# Recognizing a Mixed Surface on a Roadblock/LC7 Domain

A surface that mixes hydrophobic side chains with charges of both signs poses a chemical problem: a binder must cover the nonpolar patches while compensating the polar groups it takes out of water. Here an antibody Fv meets such a site, built of strands and loops, on a Roadblock/LC7 domain-containing protein from Azospirillum.

Target: MAVASKLVINIEVDDRSVLFPDGKFLSHITLHEDETPEGGEAVRMEGVFHFNESRLGPEIASLEIEDARELARSILDAVFQGRTQHVLSQTTKVAVVFNPNGFVLRFGEGSALRELFIGSPAIIRLAQGILRMTDRLSAMPAH

Starting design: VH: QVQLVQSGAEVKKPGASVKVSCKAFGYTFTVYVIHWVRQAPGQGLEWVGWIYPENGSTNYAQKFQGRVTMTRDTSISTAYMELSRLRSDDTAVYYCARFKIIGGYLGIWGQGTMVTVSS VL: DIQMTQSPSSVSASVGDRVTIACRASESVFGDLNWYQQRPGKAPQLLIYAADNLASGVPSRFSGSGSGTDFTLTINSLQPEDFATYYCQQNLDMLSTFGGGTKLEIK

Structure prediction before any mutation:
Amino acid sequence: MAVASKLVINIEVDDRSVLFPDGKFLSHITLHEDETPEGGEAVRMEGVFHFNESRLGPEIASLEIEDARELARSILDAVFQGRTQHVLSQTTKVAVVFNPNGFVLRFGEGSALRELFIGSPAIIRLAQGILRMTDRLSAMPAH
Amino acid sequence: QVQLVQSGAEVKKPGASVKVSCKAFGYTFTVYVIHWVRQAPGQGLEWVGWIYPENGSTNYAQKFQGRVTMTRDTSISTAYMELSRLRSDDTAVYYCARFKIIGGYLGIWGQGTMVTVSS
Amino acid sequence: DIQMTQSPSSVSASVGDRVTIACRASESVFGDLNWYQQRPGKAPQLLIYAADNLASGVPSRFSGSGSGTDFTLTINSLQPEDFATYYCQQNLDMLSTFGGGTKLEIK
């Protein structure tokens, strides 16, 4: 009988991301298995900033599987097309904003807006991690 | 103190070229995109393009493709915009502005450079 | 190209009035919309970014709203220093376009 354990994926941000020109550093992003309020499967994304430089809290977003897959697809499209991609989800608004030196992940709007700058290598690894997590969640036994 | 200082006013004849400079002070020049925006007398703002000083990559408004060239010299923290084959309707104040990645806006503007094109 | 239509092109108002300026995009710019103030003979200055976020140092009488294609700048209780021209700017894919501007004049 296999022992079930929850998958946690850690995405380390490269050194170019540490040189963030606006004075904030993203150290890494963690991906966790999560549940929607209705009991469905979701991917929870948490950001960890260098030192205690941010009070943004650890959670960036929690996306159900199809929204998480759309985010991963949008990241890859943004990287390879060099264009901003907007992902509308029922859980949060998400954009992958193109810049010549990397990407801004934008979550929410107004006073709830959160923005993270991520270099191209790291954001590709994030997309890979999201897809790995969604594959695991999709393979879990159905009710 | 963060600021952008532009070169002085220019008077040119139609068909000539003009090169406006924008010198950056008080910040790391290479890590911020510089936009160029112009304003004809009595008219609104018009985006010309941007340059990323780190690697020199550029993107120009379609209207200016083939006539504008943006360059930089990182050793003196200076961006340049050159506009060729000038016409009378290129008469405008030309601004450089620093783009702030978080937030997505033009936060620091140069003082503007008047370029007058007349016969 | 995304076209930005700004209205009205000018407005006359008195100190203490409430003014609303509209900006419409030809296609969705989502929330990538900024507002700038320009005083005569000066460079533009940022007021609002990302549709509804007040820039640092900007008085709270300024506010922004909207998403998609329709956006609004509101100035509550006009002050003498608010008489200027106001521009919206979309910056989707860093392919910026500006609205035509709204000149706010004292009555």
């Amino acid at each position: 009988m296999a022992v079930a354990s929850k998958l946690v994926i850690n995405i380390e941000v490269d050194d170019r991301s540490v040189l963030f020109p606006d004075g904030k550093f993203l150290s890494h992003i963690t991906l966790h298995e999560d549940e929607t309020p209705e009991g469905g499967e979701a991917v929870r994304m948490e950001g960890v900033f260098h030192f205690n430089e941010s009070r943004l809290g650890p959670e960036i977003a929690s996306l159900e599987i199809e929204d998480a897959r759309e985010l991963a697809r949008s990241i890859l499209d943004a990287v390879f097309q060099g264009r901003t991609q907007h992902v509308l989800s029922q859980t949060t608004k998400v954009a992958v904003v193109f810049n010549p030196n990397g990407f801004v992940l934008r979550f929410g709007e107004g006073s709830a807006l959160r923005e993270l700058f991520i270099g191209s290598p790291a954001i590709i690894r994030l997309a890979q991690g999201i897809l790995r997590m969604t594959d695991r969640l999709s393979a879990m036994p159905a009710h | 103190q963060v600021q952008l200082v532009q070169s002085g006013a220019e008077v040119k004849k139609p068909g000539a070229s003009v090169k406006v400079s924008c010198k950056a002070f008080g910040y790391t020049f290479t890590v911020y995109v510089i936009h160029w925006v112009r304003q004809a007398p009595g008219q609104g703002l018009e985006w010309v393009g941007w340059i990323y000083p780190e690697n020199g990559s550029t993107n120009y408004a379609q209207k200016f493709q083939g006539r504008v060239t943006m360059t930089r010299d990182t050793s003196i923290s200076t961006a340049y915009m050159e506009l060729s084959r000038l016409r009378s309707d290129d008469t405008a104040v030309y601004y450089c502005a620093r783009f702030k990645i978080i937030g997505g806006y033009l936060g620091i503007w140069g003082q503007g450079t008047m370029v007058t094109v007349s016969s | 190209d995304i076209q930005m239509t700004q209205s009205p092109s000018s407005v006359s108002a008195s100190v203490g009035d409430r003014v609303t300026i509209a900006c419409r995009a030809s296609e969705s710019v989502f929330g990538d919309l900024n507002w700038y103030q320009q005083r005569p003979g000066k460079a533009p200055q940022l007021l609002i970014y990302a549709a509804d976020n007040l820039a640092s140092g900007v008085p709270s009488r300024f506010s922004g709203s909207g998403s998609g294609t329709d956006f609004t700048l509101t100035i509550n209780s006009l002050q003498p220093e608010d008489f200027a021209t106001y521009y919206c700017q979309q910056n989707l894919d860093m392919l910026s376009t500006f609205g035509g501007g709204t000149k706010l004049e004292i009555k």

All structures, and all gains, losses and ties in binding, are computed estimates rather than measurements. Binder residues are marked HC (heavy chain) or LC (light chain) and numbered sequentially along each chain; unmarked residues are the target's. Each trial modifies the reference, the best design so far, and is compared with it.

## Around target P100 and H86

Trial 1 makes HC W50L, replacing a tryptophan that rests on P100. Predicted binding is essentially unchanged, and the starting design remains the reference. The leucine finds no steady partner, which suggests that this ring contact is dispensable, perhaps because HC V33 and HC Y52 also cover the proline.

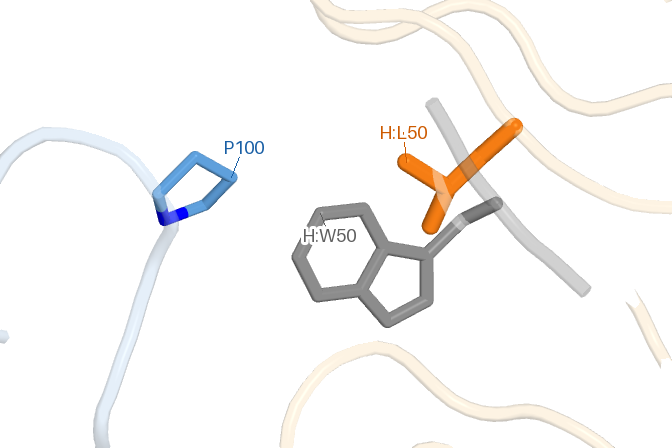
HC W50L beside target P100, with the old side chain gray, the new one orange and the target blue. In every panel, a dashed line is a polar contact in that particular model; the text counts only contacts that most of the models share.

Trial 2 combines HC K100L/LC M94G. The lysine only grazes D22, while the methionine lies against N99 and P100. Predicted binding is greatly reduced, and the pair is dropped. No reliable bound arrangement emerges. Glycine may leave a gap and loosen its loop, but either mutation could be responsible.

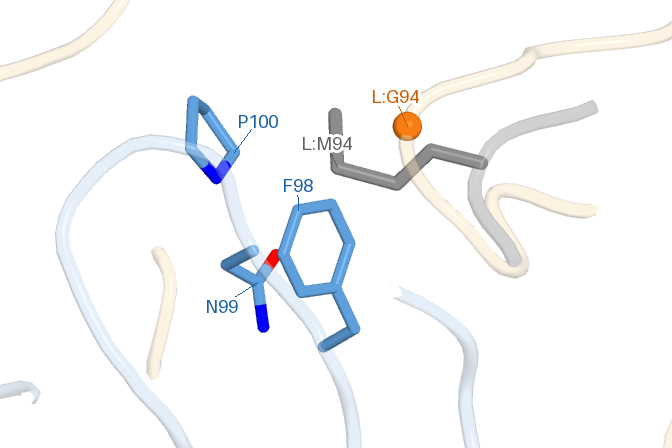
LC M94G with target F98, N99 and P100.

In trial 3, HC F99V/LC F30P replaces two phenylalanines, the first brushing N99 and the second leaning on H86. The variant is a far poorer predicted binder and is set aside. Its placement on the target is uncertain. Lost aromatic bulk and proline's backbone restriction are both plausible causes, which this pairing cannot separate.

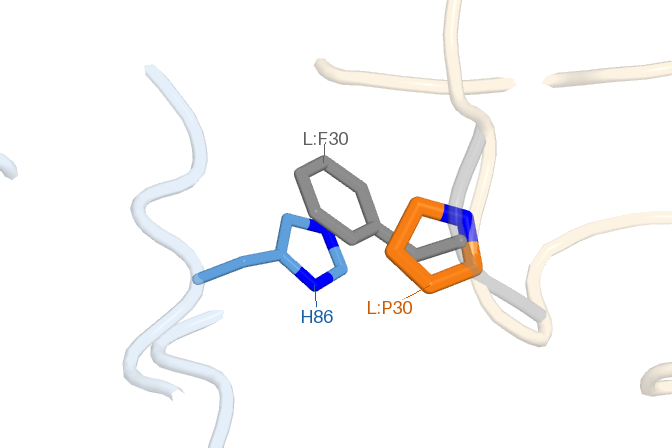
LC F30P, overlaid on the reference's pose, near target H86.

## The CDR-H3 loop and the R83 edge

Trial 4 introduces HC I101K/LC M94N. The isoleucine sits against N99 and F117, the methionine against N99 and P100. Together the mutations are predicted to diminish binding sharply, and neither is kept. There is no dependable complex to inspect, but both put polar groups where nonpolar ones lie, probably making burial more costly.

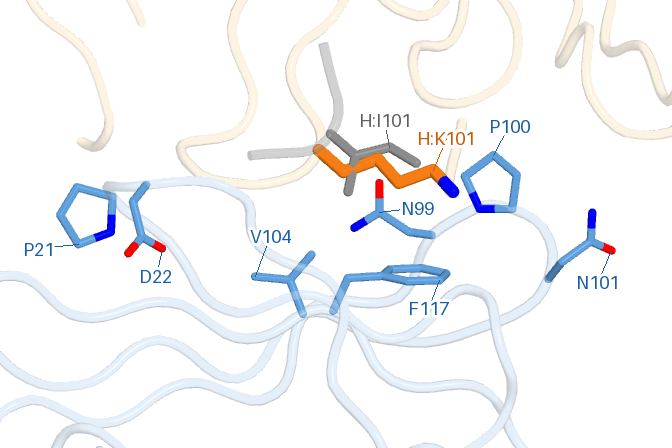
HC I101K among target residues including D22, N99, V104 and F117.

Trial 5 makes HC I102H alone, at an isoleucine nestled among F20, D22, V104 and E115. Predicted binding falls steeply, so isoleucine stays. Although the variant cannot be positioned with confidence, a flat, polar imidazole is likely a poor match for the hydrocarbon of F20 and V104.

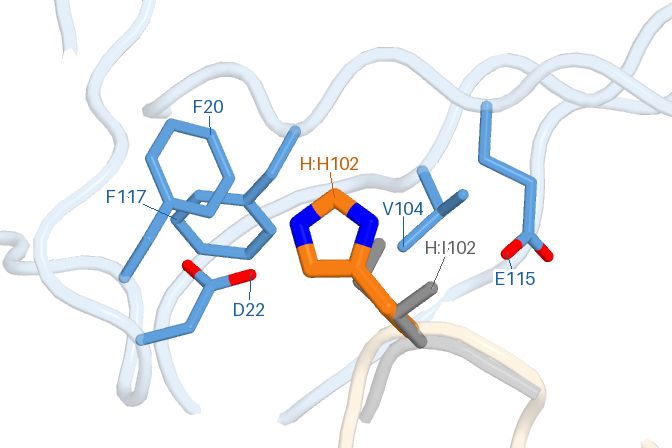
HC I102H with target F20, D22, V104, E115 and F117.

Trial 6 pairs HC K100R/LC D93L. The lysine has only marginal contact with D22, whereas the aspartate forms a salt bridge with R83 and hydrogen-bonds to the side chain and backbone of T84. The result is a much poorer predicted binder, and the reference stands. No trustworthy pose is found. Arginine preserves the charge but leucine cannot make aspartate's polar bonds, so suspicion falls on the LC mutation, though this trial does not isolate it.

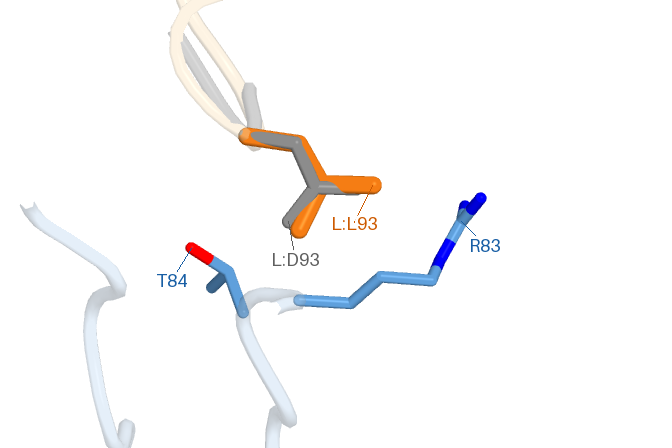
LC D93L, overlaid on the reference's pose, beside target R83 and T84.

Trial 7, HC F99H, changes the phenylalanine that brushes N99. Predicted binding is improved, and this variant becomes the reference. The histidine hydrogen-bonds to N99, while the backbones of HC V31 and HC G103 gain bonds to N101 and R106, respectively. Elsewhere, some LC packing on T84 and H86 is lost, and LC D52 comes close to the like-charged E109. Histidine probably suits this position by retaining a ring while offering the target's amide a polar partner.

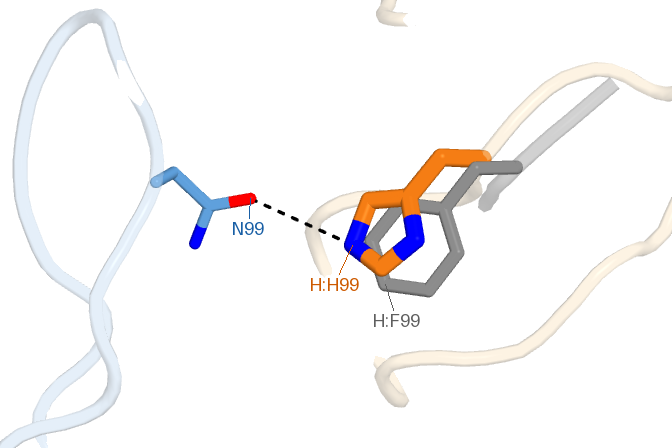
HC F99H next to target N99.

## The light-chain side, from R83 to L113

Trial 8 makes LC D32S, removing an aspartate that hydrogen-bonds to H86 and forms a salt bridge with R106. Predicted binding stays about level, and the mutation is not adopted. Serine scarcely reaches R106, and the HC G103 bond to that arginine disappears. The salt bridge apparently brings little net benefit, perhaps because desolvating a carboxylate offsets the attraction.

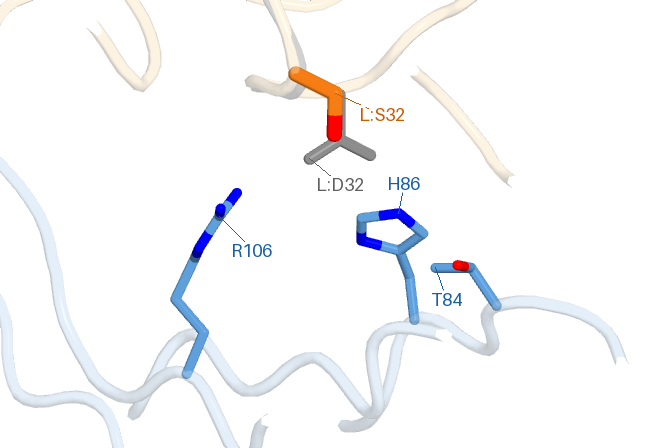
LC D32S with target T84, H86 and R106.

Trial 9 joins HC V33I/LC D52N. The valine touches P100; the aspartate, near E109, hydrogen-bonds to the G110 backbone. The pair is predicted to diminish binding and is discarded. Isoleucine still meets P100, and asparagine keeps the G110 bond without the repulsion. However, the backbone bonds to N101 and R106 vanish, as does the contact of LC N53 with L113. The bulkier isoleucine may shift the interface, but neither mutation can be singled out.

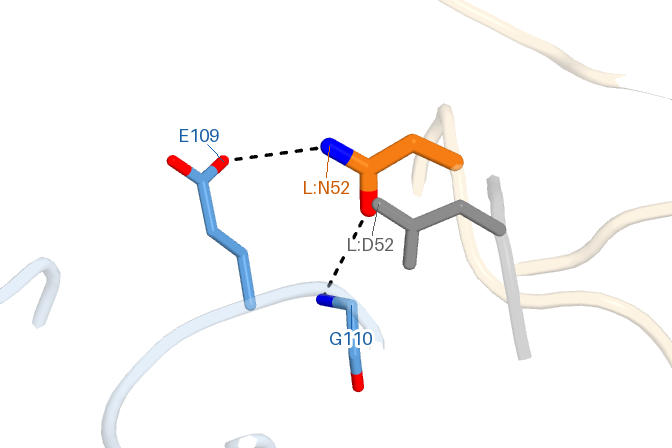
LC D52N beside target E109 and G110.

Trial 10 applies LC D93L by itself, replacing the aspartate that engages R83 and T84. Predicted binding is severely reduced, and aspartate is retained. Again no credible complex forms. This mutation is thus enough to account for a loss like that in trial 6, most likely by removing both charge pairing and hydrogen bonding.

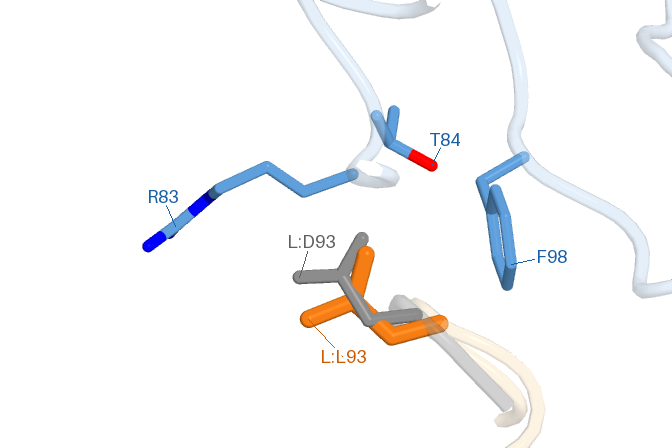
LC D93L with target R83, T84 and F98.

In trial 11, LC D32H/N53T alters the aspartate bound to H86 and R106 and an asparagine lying against G110 and L113. The variant is a better predicted binder, and both mutations enter the reference. Histidine keeps a hydrogen bond to H86 and adds packing on V97, while threonine stays against L113. HC T28, HC V31 and HC Y32 also gain contacts along V18 and L19. A ring that both bonds and packs may fit this mixed patch, though the credit belongs to the pair.

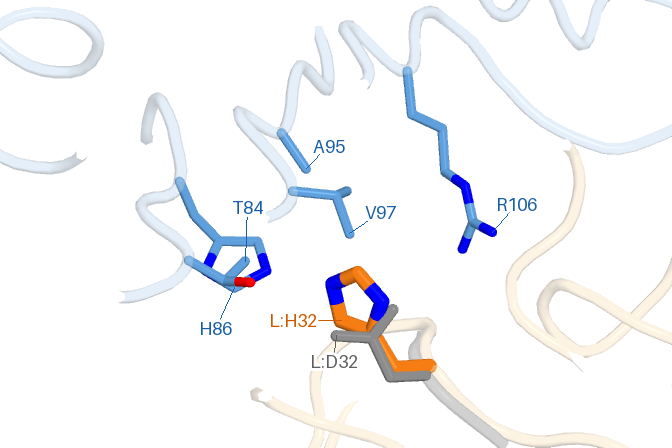
LC D32H among target T84, H86, A95, V97 and R106.

Trial 12 makes LC D52S, at the aspartate that bonds to the G110 backbone near E109. It is predicted to boost binding and is carried forward. Serine preserves the bond without the negative charge, so relief of repulsion is the likely reason. Asparagine offers the same relief in trial 9, where its larger size or the accompanying HC mutation may mask the benefit.

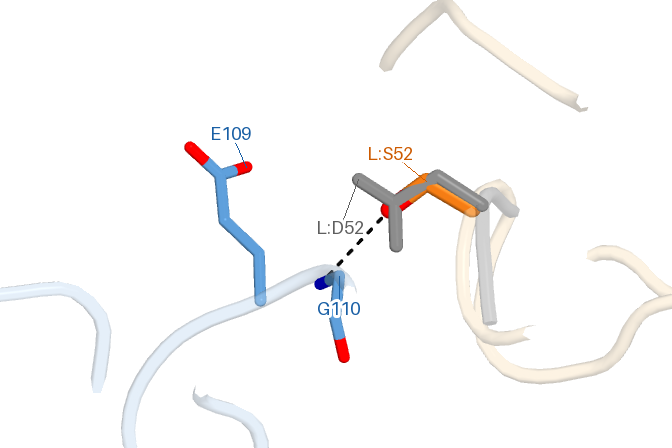
LC D52S beside target E109 and G110.

## CDR-H3 against the strands

Trial 13, HC G104D, adds a side chain where glycine just skims R106. Predicted binding is about the same, so the reference keeps glycine. The aspartate makes only glancing contact with V97 and R106, without a salt bridge. The HC H99 bond to N99 is also lost, which suggests that this bond alone may not explain trial 7.

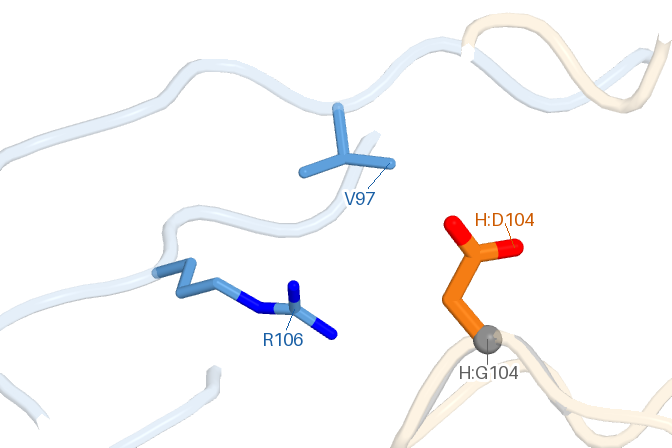
HC G104D near target V97 and R106.

Trial 14 makes HC I102L, at the isoleucine contacting F20, V104 and E115. Predicted binding is effectively unchanged, and the reference holds. Leucine keeps those partners and also reaches V18 and L116, to no evident advantage. Read alongside the histidine variant, this suggests that aliphatic character matters more here than branching.

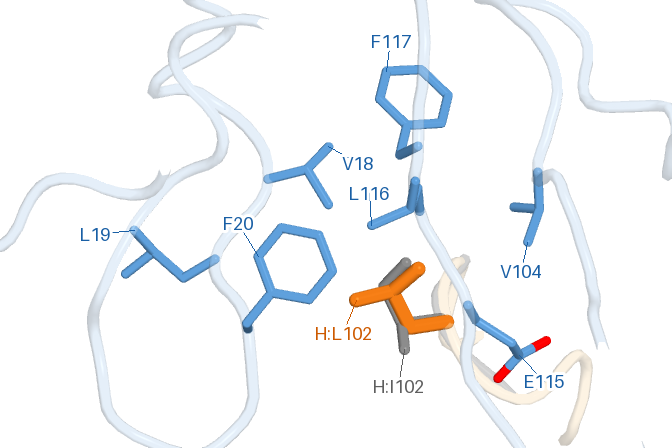
HC I102L among target residues including V18, F20, V104, E115 and L116.

## The interface as a whole

The best design comes from trial 12. It carries HC F99H and LC D32H/D52S/N53T, has a confidently modelled interface, and is a far better predicted binder than the start.

Final design: VH: QVQLVQSGAEVKKPGASVKVSCKAFGYTFTVYVIHWVRQAPGQGLEWVGWIYPENGSTNYAQKFQGRVTMTRDTSISTAYMELSRLRSDDTAVYYCARHKIIGGYLGIWGQGTMVTVSS VL: DIQMTQSPSSVSASVGDRVTIACRASESVFGHLNWYQQRPGKAPQLLIYAASTLASGVPSRFSGSGSGTDFTLTINSLQPEDFATYYCQQNLDMLSTFGGGTKLEIK

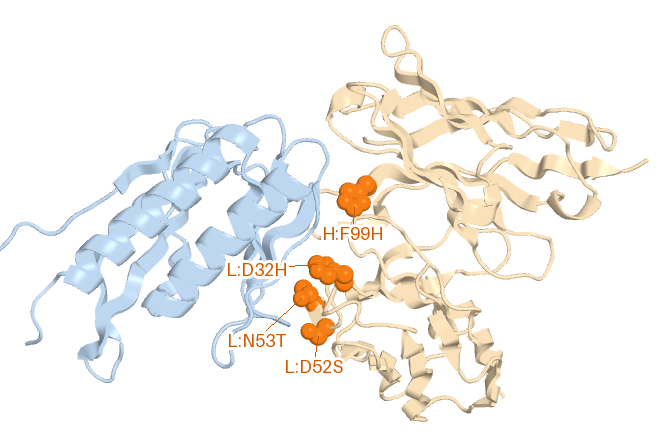
The final complex, with the target pale blue, the binder pale orange and the mutated side chains as orange spheres.

The predictions favor keeping aspartate at LC 93 for R83 and T84, and an aliphatic side chain at HC 102 for F20 and V104. They favor histidine at HC 99, facing N99, and a small, neutral hydrogen-bonding residue at LC 52, facing G110. Histidine at LC 32 and threonine at LC 53 are supported as a pair. Nonpolar residues at HC 101, LC 30 and LC 94 seem worth preserving, although that evidence comes only from combined mutations.

The predictions argue against leucine in place of the acid at R83, a polar ring against F20 and V104, and a negative charge beside E109. Across this site, they reward matching the local chemistry more consistently than simply adding contacts.